Q: The target is immunity protein 8 of a polymorphic toxin system from Blastopirellula marina.

Target sequence: MQIEVKESCPNDFLNWDEFAQQPPPDPYDAYGWFHITVGEVGQEAGNDFQVCVATPTAFGRLKALGTIPGILVDWFDAATVRQAIETKVASTKTNTWHQAVDQLRTYMLWEYEGMAGN

Starting minibinder: RRARIVPLDAELLARLEAFKRGEASFVRFVADVDGETAPVFVTRDGDRVTLFVTSRRITELDDAEAVARVLREEAGIDPRANVRLGESFDAFLR

A: All structures and binding outcomes here are computed, not measured.

Q: What does D62→E + E74→N do to the binder?

A: Both sit in helix 2, without lasting target contacts. The pair is expected to help and becomes the baseline. The new residues make no lasting contacts either, so the cause is unclear, though binder R28 and T54 gain hydrogen bonds to the target's L14 backbone and D12, respectively.

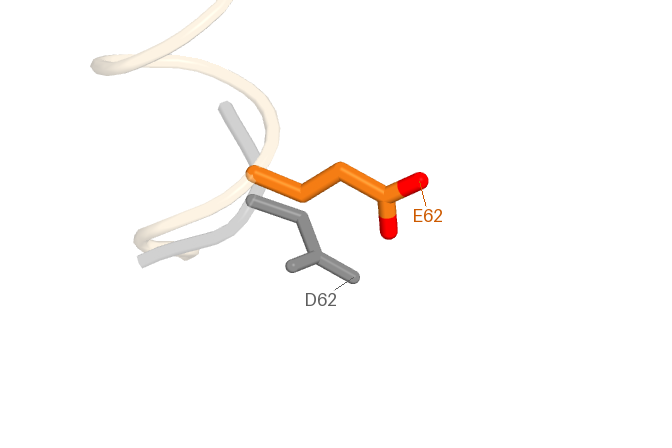
D62→E, old side chain gray and new orange, with no target residue (blue in other close-ups) near enough to draw. Throughout, dashed lines are the polar contacts of just the one model drawn; a bond that most other predictions lack is treated as absent in the text.

Q: What about R28→F + S88→A?

A: Binder R28, in strand 2, lies against target C9 and H35 and hydrogen-bonds to the L14 backbone; loop residue S88 grazes target Y31 and W33. Computed binding goes down sharply, and no reliable binding arrangement emerges. Losing arginine's reach and hydrogen bond is a plausible cause.

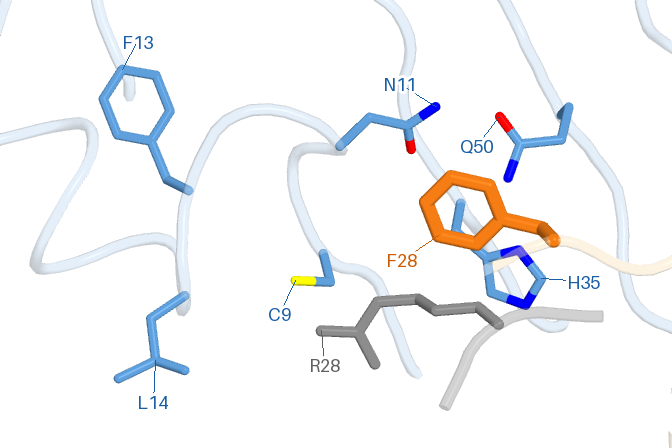
R28→F with target C9, L14 and H35.

Q: And T37→L + F89→S?

A: Binder T37, in strand 3, brushes target L14, while F89, in helix 3, rests on target W33 and Q50. This mutant is predicted to be strongly deleterious. The binder shifts, with leucine against target L14 and serine at N11 and D12, perhaps because an aromatic anchor is gone.

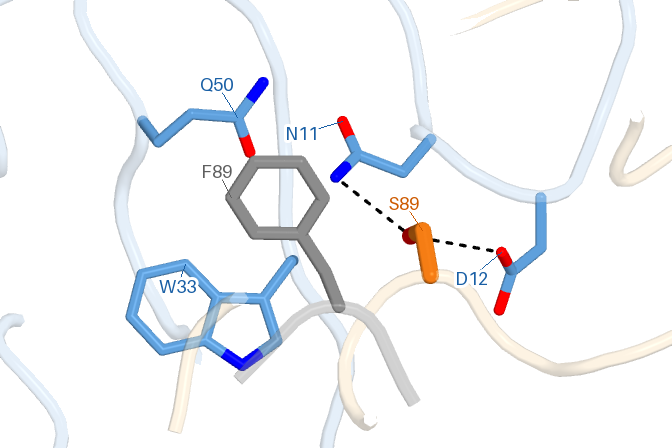
F89→S with target N11, D12, W33 and Q50.

Q: How does F41→Y + T54→N fare?

A: Binder F41, in strand 3, touches target N11; loop residue T54 hydrogen-bonds to target D12 and the N11 backbone. These replacements are expected to hurt. Tyrosine hydrogen-bonds to target N11 and meets H35, but asparagine bonds only to the D12 backbone, possibly a poor exchange.

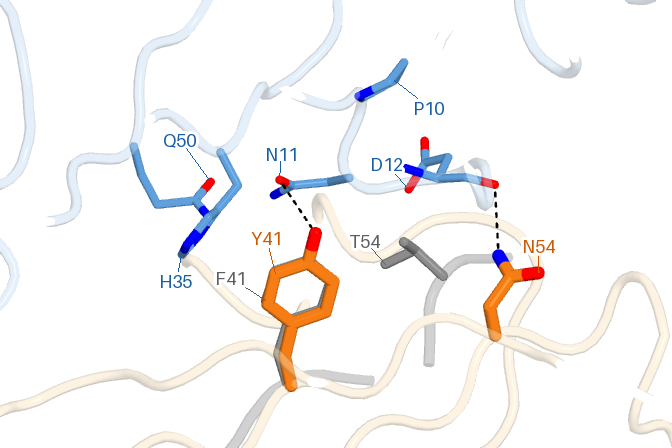
F41→Y + T54→N with target N11, D12 and H35.

Q: What about F41→Y + D90→G?

A: Binder F41 touches target N11, and D90, in helix 3, hydrogen-bonds to target W33. Computed binding goes down. Tyrosine again bonds to target N11, but glycine hardly reaches W33 and may also loosen the helix.

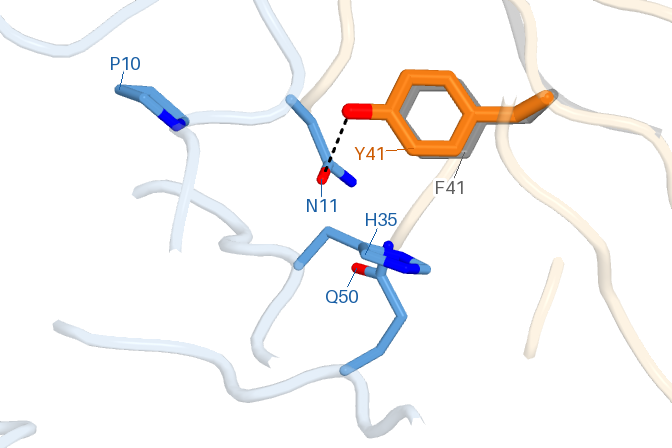
F41→Y with target P10, N11, H35 and Q50.

Q: And E23→D + R56→L?

A: Both are in binder loops, E23 skimming target E111, Y112 and M115, and R56 skimming target D12. The pair is predicted to impair binding. Aspartate settles against target Y112 and M115, and leucine against F13, so the contacts don't explain the decline.

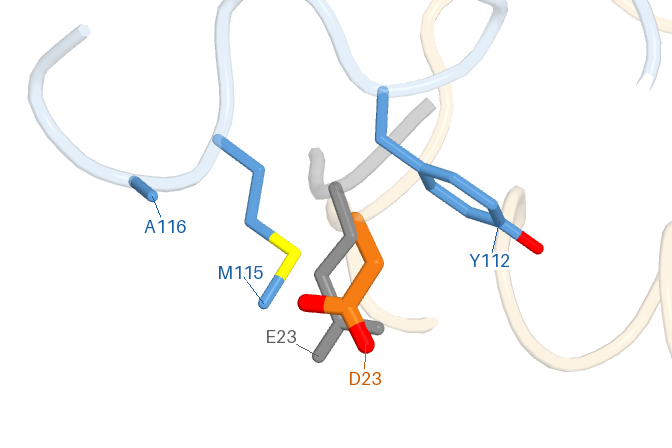
E23→D with target Y112, M115 and A116.

Q: What happens with S55→E + R56→I?

A: These binder loop neighbors only brush target D12. The mutant is predicted to be deleterious. Isoleucine meets target F13, glutamate finds no steady partner, and binder T54 loses its bond to target D12. A more negative loop may suit this acidic surface poorly.

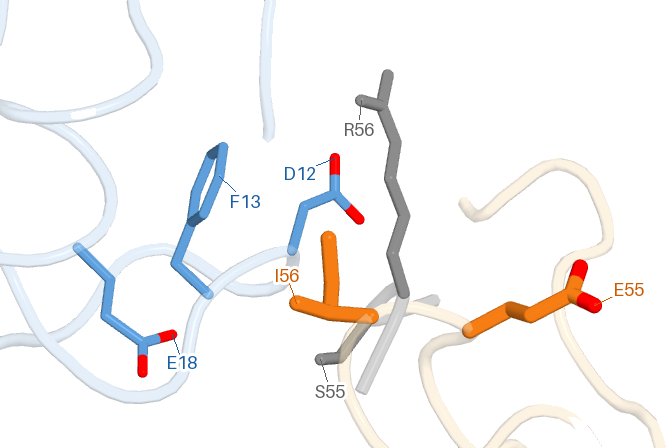
S55→E + R56→I with target D12, F13 and E18.

Q: How about F26→V + A38→F?

A: Binder F26, in strand 2, nestles among target H35, D48, F49, Q50, L109, W110 and E111; A38, in strand 3, grazes target L14. The pair is expected to hurt greatly, leaving no trustworthy placement for the binder. Valine probably cannot fill the ring's pocket, though added bulk at position 38 could also interfere.

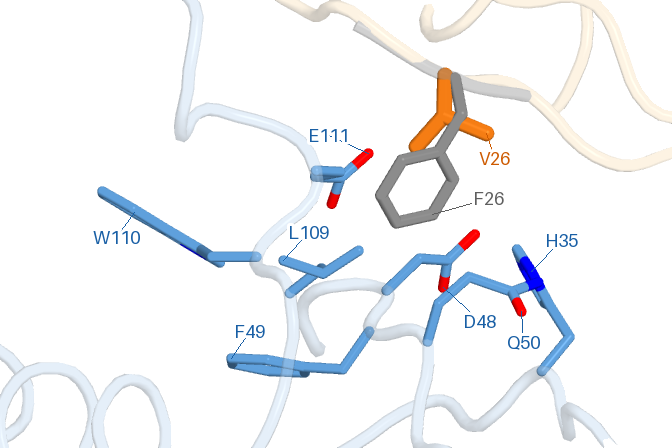
F26→V, overlaid on the baseline's pose, with target H35, F49, L109 and W110.

Q: What does A24→L + D90→E do?

A: Binder A24, in a loop, touches target Y112, and D90 hydrogen-bonds to target W33. Computed binding goes up, and both replacements join the baseline. Leucine covers target E111 as well as Y112, while glutamate hydrogen-bonds to target Y31 and W33 and touches L65. Longer reach may help at either site.

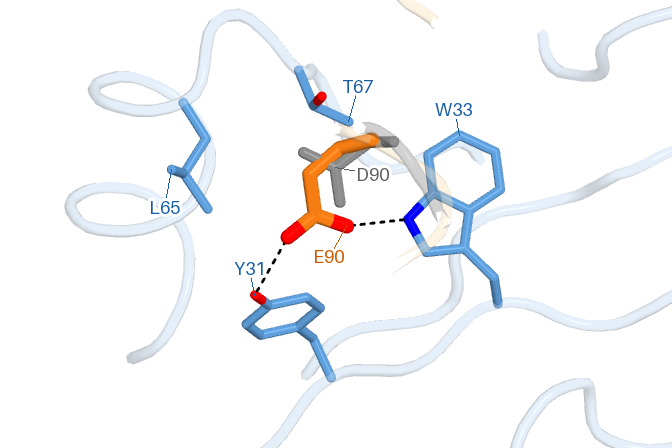
D90→E with target Y31, W33, L65 and T67.

Q: And F29→L + F41→Y?

A: Binder F29, in strand 2, has no stable target contact; F41 now rests on target N11 and H35. This is predicted to impair binding severely. Tyrosine adds its hydrogen bond to target N11, leucine stays unengaged, and binder V30 loses target L14. Shrinking position 29 might disturb the binder's own packing.

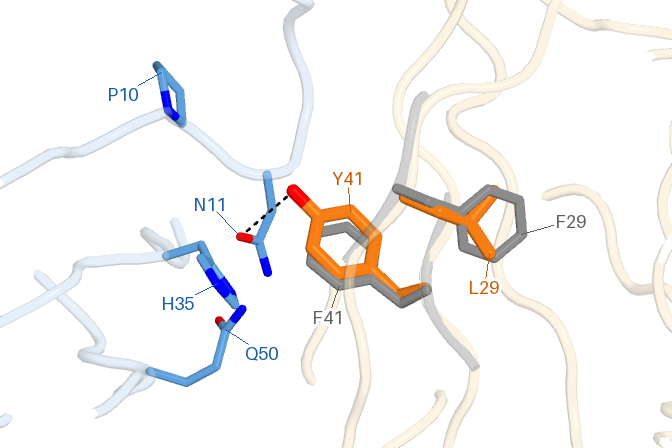
F29→L + F41→Y with target N11, H35 and Q50.

Q: What about T37→K + F41→Y?

A: Binder T37 skims target L14, and F41 lies on target N11 and H35. Computed binding goes down steeply. Lysine contacts target L14 and tyrosine bonds to N11, but binder T54 and E90 lose hydrogen bonds to target D12 and W33, respectively, which may outweigh those gains.

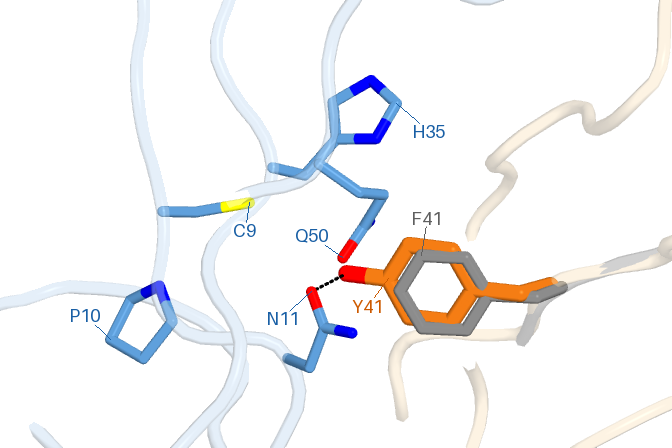
F41→Y with target C9, N11 and H35.

Q: How does L24→A + T50→S fare?

A: Binder L24 covers target E111 and Y112; T50, in strand 4, has no regular target partner. The mutant is predicted to be highly deleterious. Alanine keeps only target Y112, and serine gains nothing. That suggests leucine's bulk matters, although an effect of T50→S on the fold cannot be excluded.

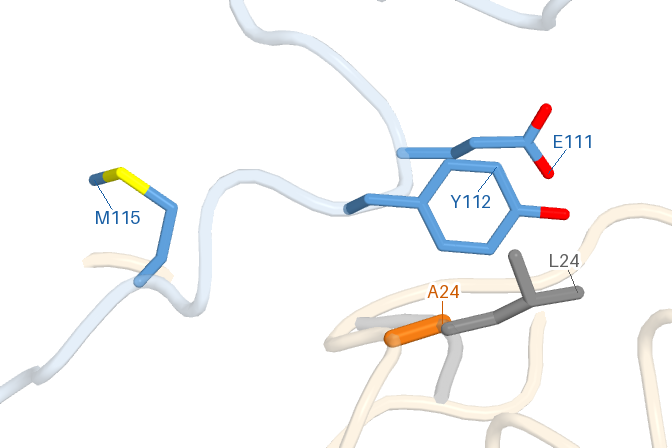
L24→A with target E111, Y112 and M115.

Q: And F41→Y + F52→Y?

A: Binder F41 touches target N11 and H35, whereas F52, in strand 4, makes no lasting target contact. Together the replacements are expected to hurt. Only position 41 gains a hydrogen bond to the target, again at N11. Binder R28 and E90 lose bonds to target L14 and W33, respectively, perhaps reflecting a poorer overall fit.

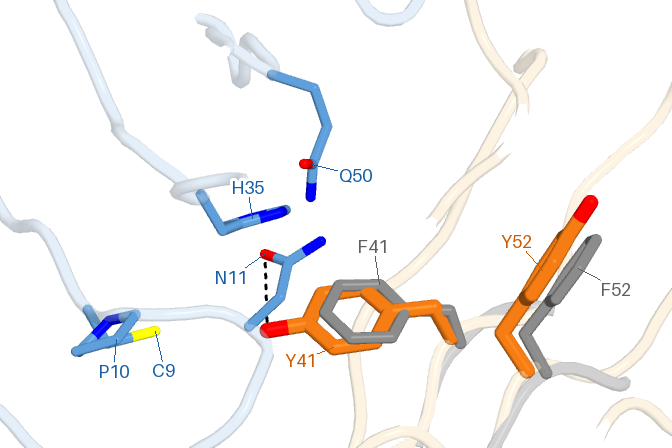
F41→Y + F52→Y with target N11, H35 and Q50.

Q: What happens with T37→E + F89→Y?

A: Binder T37 brushes target L14, and F89 sits against target W33, Q50 and L109. Computed binding goes down a long way. Glutamate meets target L14, while tyrosine keeps W33 but trades Q50 and L109 for Y31. The hydroxyl may displace the ring, though glutamate could share the blame.

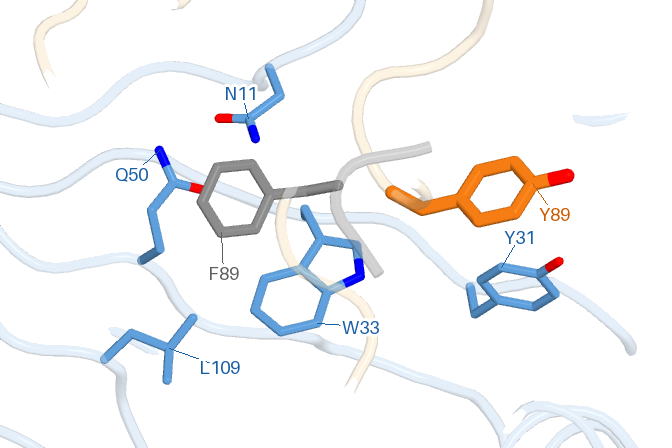
F89→Y with target Y31, W33, Q50 and L109.

Q: How about P39→N + F41→L?

A: In the binder's strand 3, P39 lies on target F13 and L14, and F41 on target N11 and H35. The pair is predicted to impair binding greatly. Asparagine hydrogen-bonds to the target backbone at P10, N11 and F13, and leucine moves to Q50. These bonds apparently cannot make up for the lost ring packing.

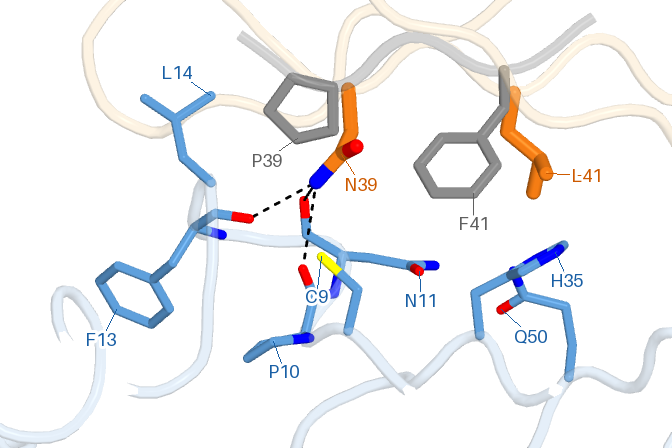
P39→N + F41→L with target N11, F13, L14, H35 and Q50.

Q: And R57→E + E90→M?

A: Binder loop residue R57 forms a salt bridge with target E18, and E90 hydrogen-bonds to target Y31 and W33. This mutant is expected to hurt badly. The new glutamate only grazes target Q22, while methionine touches W33 and Q50 without hydrogen bonding. Charge reversal and lost polar bonds may both contribute.

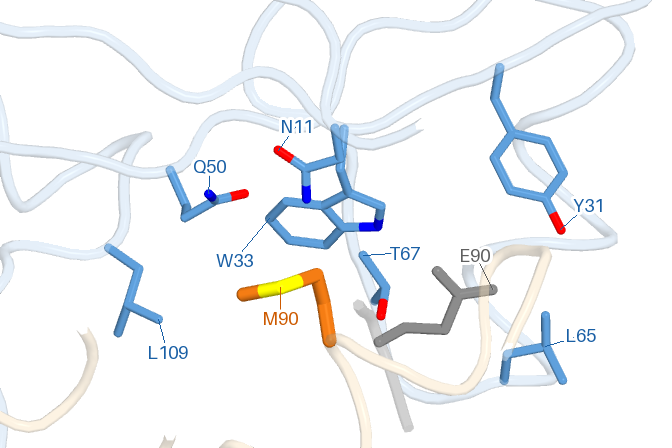
E90→M with target Y31, W33, Q50 and L65.

Q: What does R28→Q + S88→I do?

A: Binder R28 engages target C9, H35 and the L14 backbone, while S88 skims target Y31. The combination is predicted to be strongly deleterious. The binder docks differently, with glutamine bonding to the target's E111 backbone and isoleucine touching E7. Arginine may help set the orientation, but both mutants lacking it also change position 88.

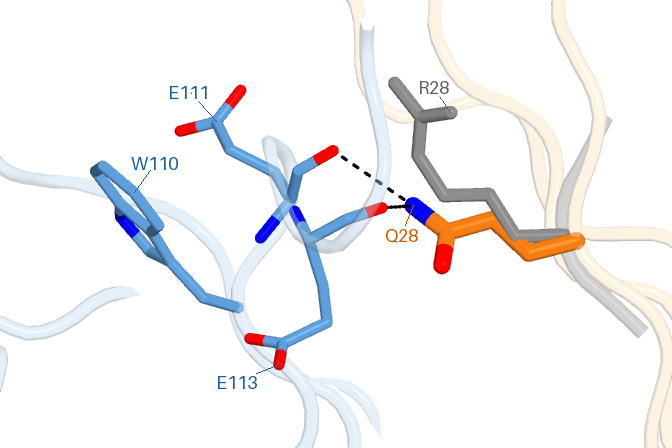
R28→Q, with the baseline overlaid on the mutant's pose, beside target W110, E111 and E113.

Q: Which design comes out best?

A: The one carrying A24→L + D62→E + E74→N + D90→E. It is predicted to bind far better than the start, with a confidently modelled interface.

Final sequence: RRARIVPLDAELLARLEAFKRGELSFVRFVADVDGETAPVFVTRDGDRVTLFVTSRRITELEDAEAVARVLRENAGIDPRANVRLGESFEAFLR

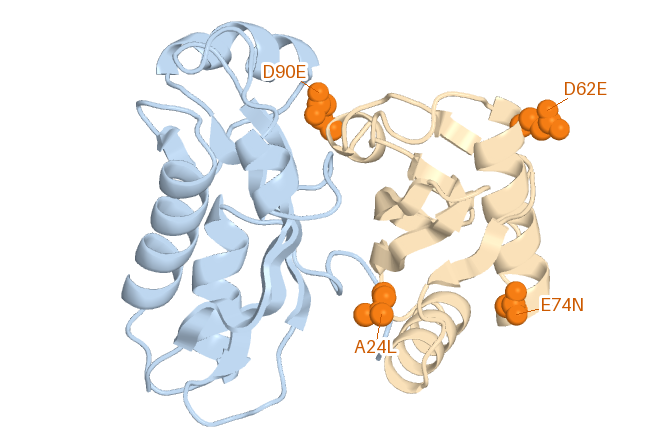
The final complex, target pale blue and binder pale orange, with side chains that differ from the start as orange spheres.

Q: What does this target want from a binder?

A: Replacements come in pairs, so individual roles are inferred. The predictions favor phenylalanine at binder position 26, in the target pocket around H35, F49 and W110, at 89 against target W33, Q50 and L109, and at 41 against target N11 and H35. They also favor nonpolar cover from binder L24 on target E111 and Y112, and from P39 on target F13 and L14.

Around these, they favor matched polar groups: binder R28 reaching the target's L14 backbone, T54 bonding to target N11 and D12, R57 pairing with target E18, and E90 spanning target Y31 and W33. Binder R15, salt-bridged to target D48 and E111, and S25, bonded to the target's E111 backbone, are present but untested.

The predictions argue against shrinking the aromatic anchors, removing R28 or making the binder's 55–57 loop more negative. They give no support to tyrosine at 41 either: every mutant carrying it gains a hydrogen bond there, yet computed binding goes down.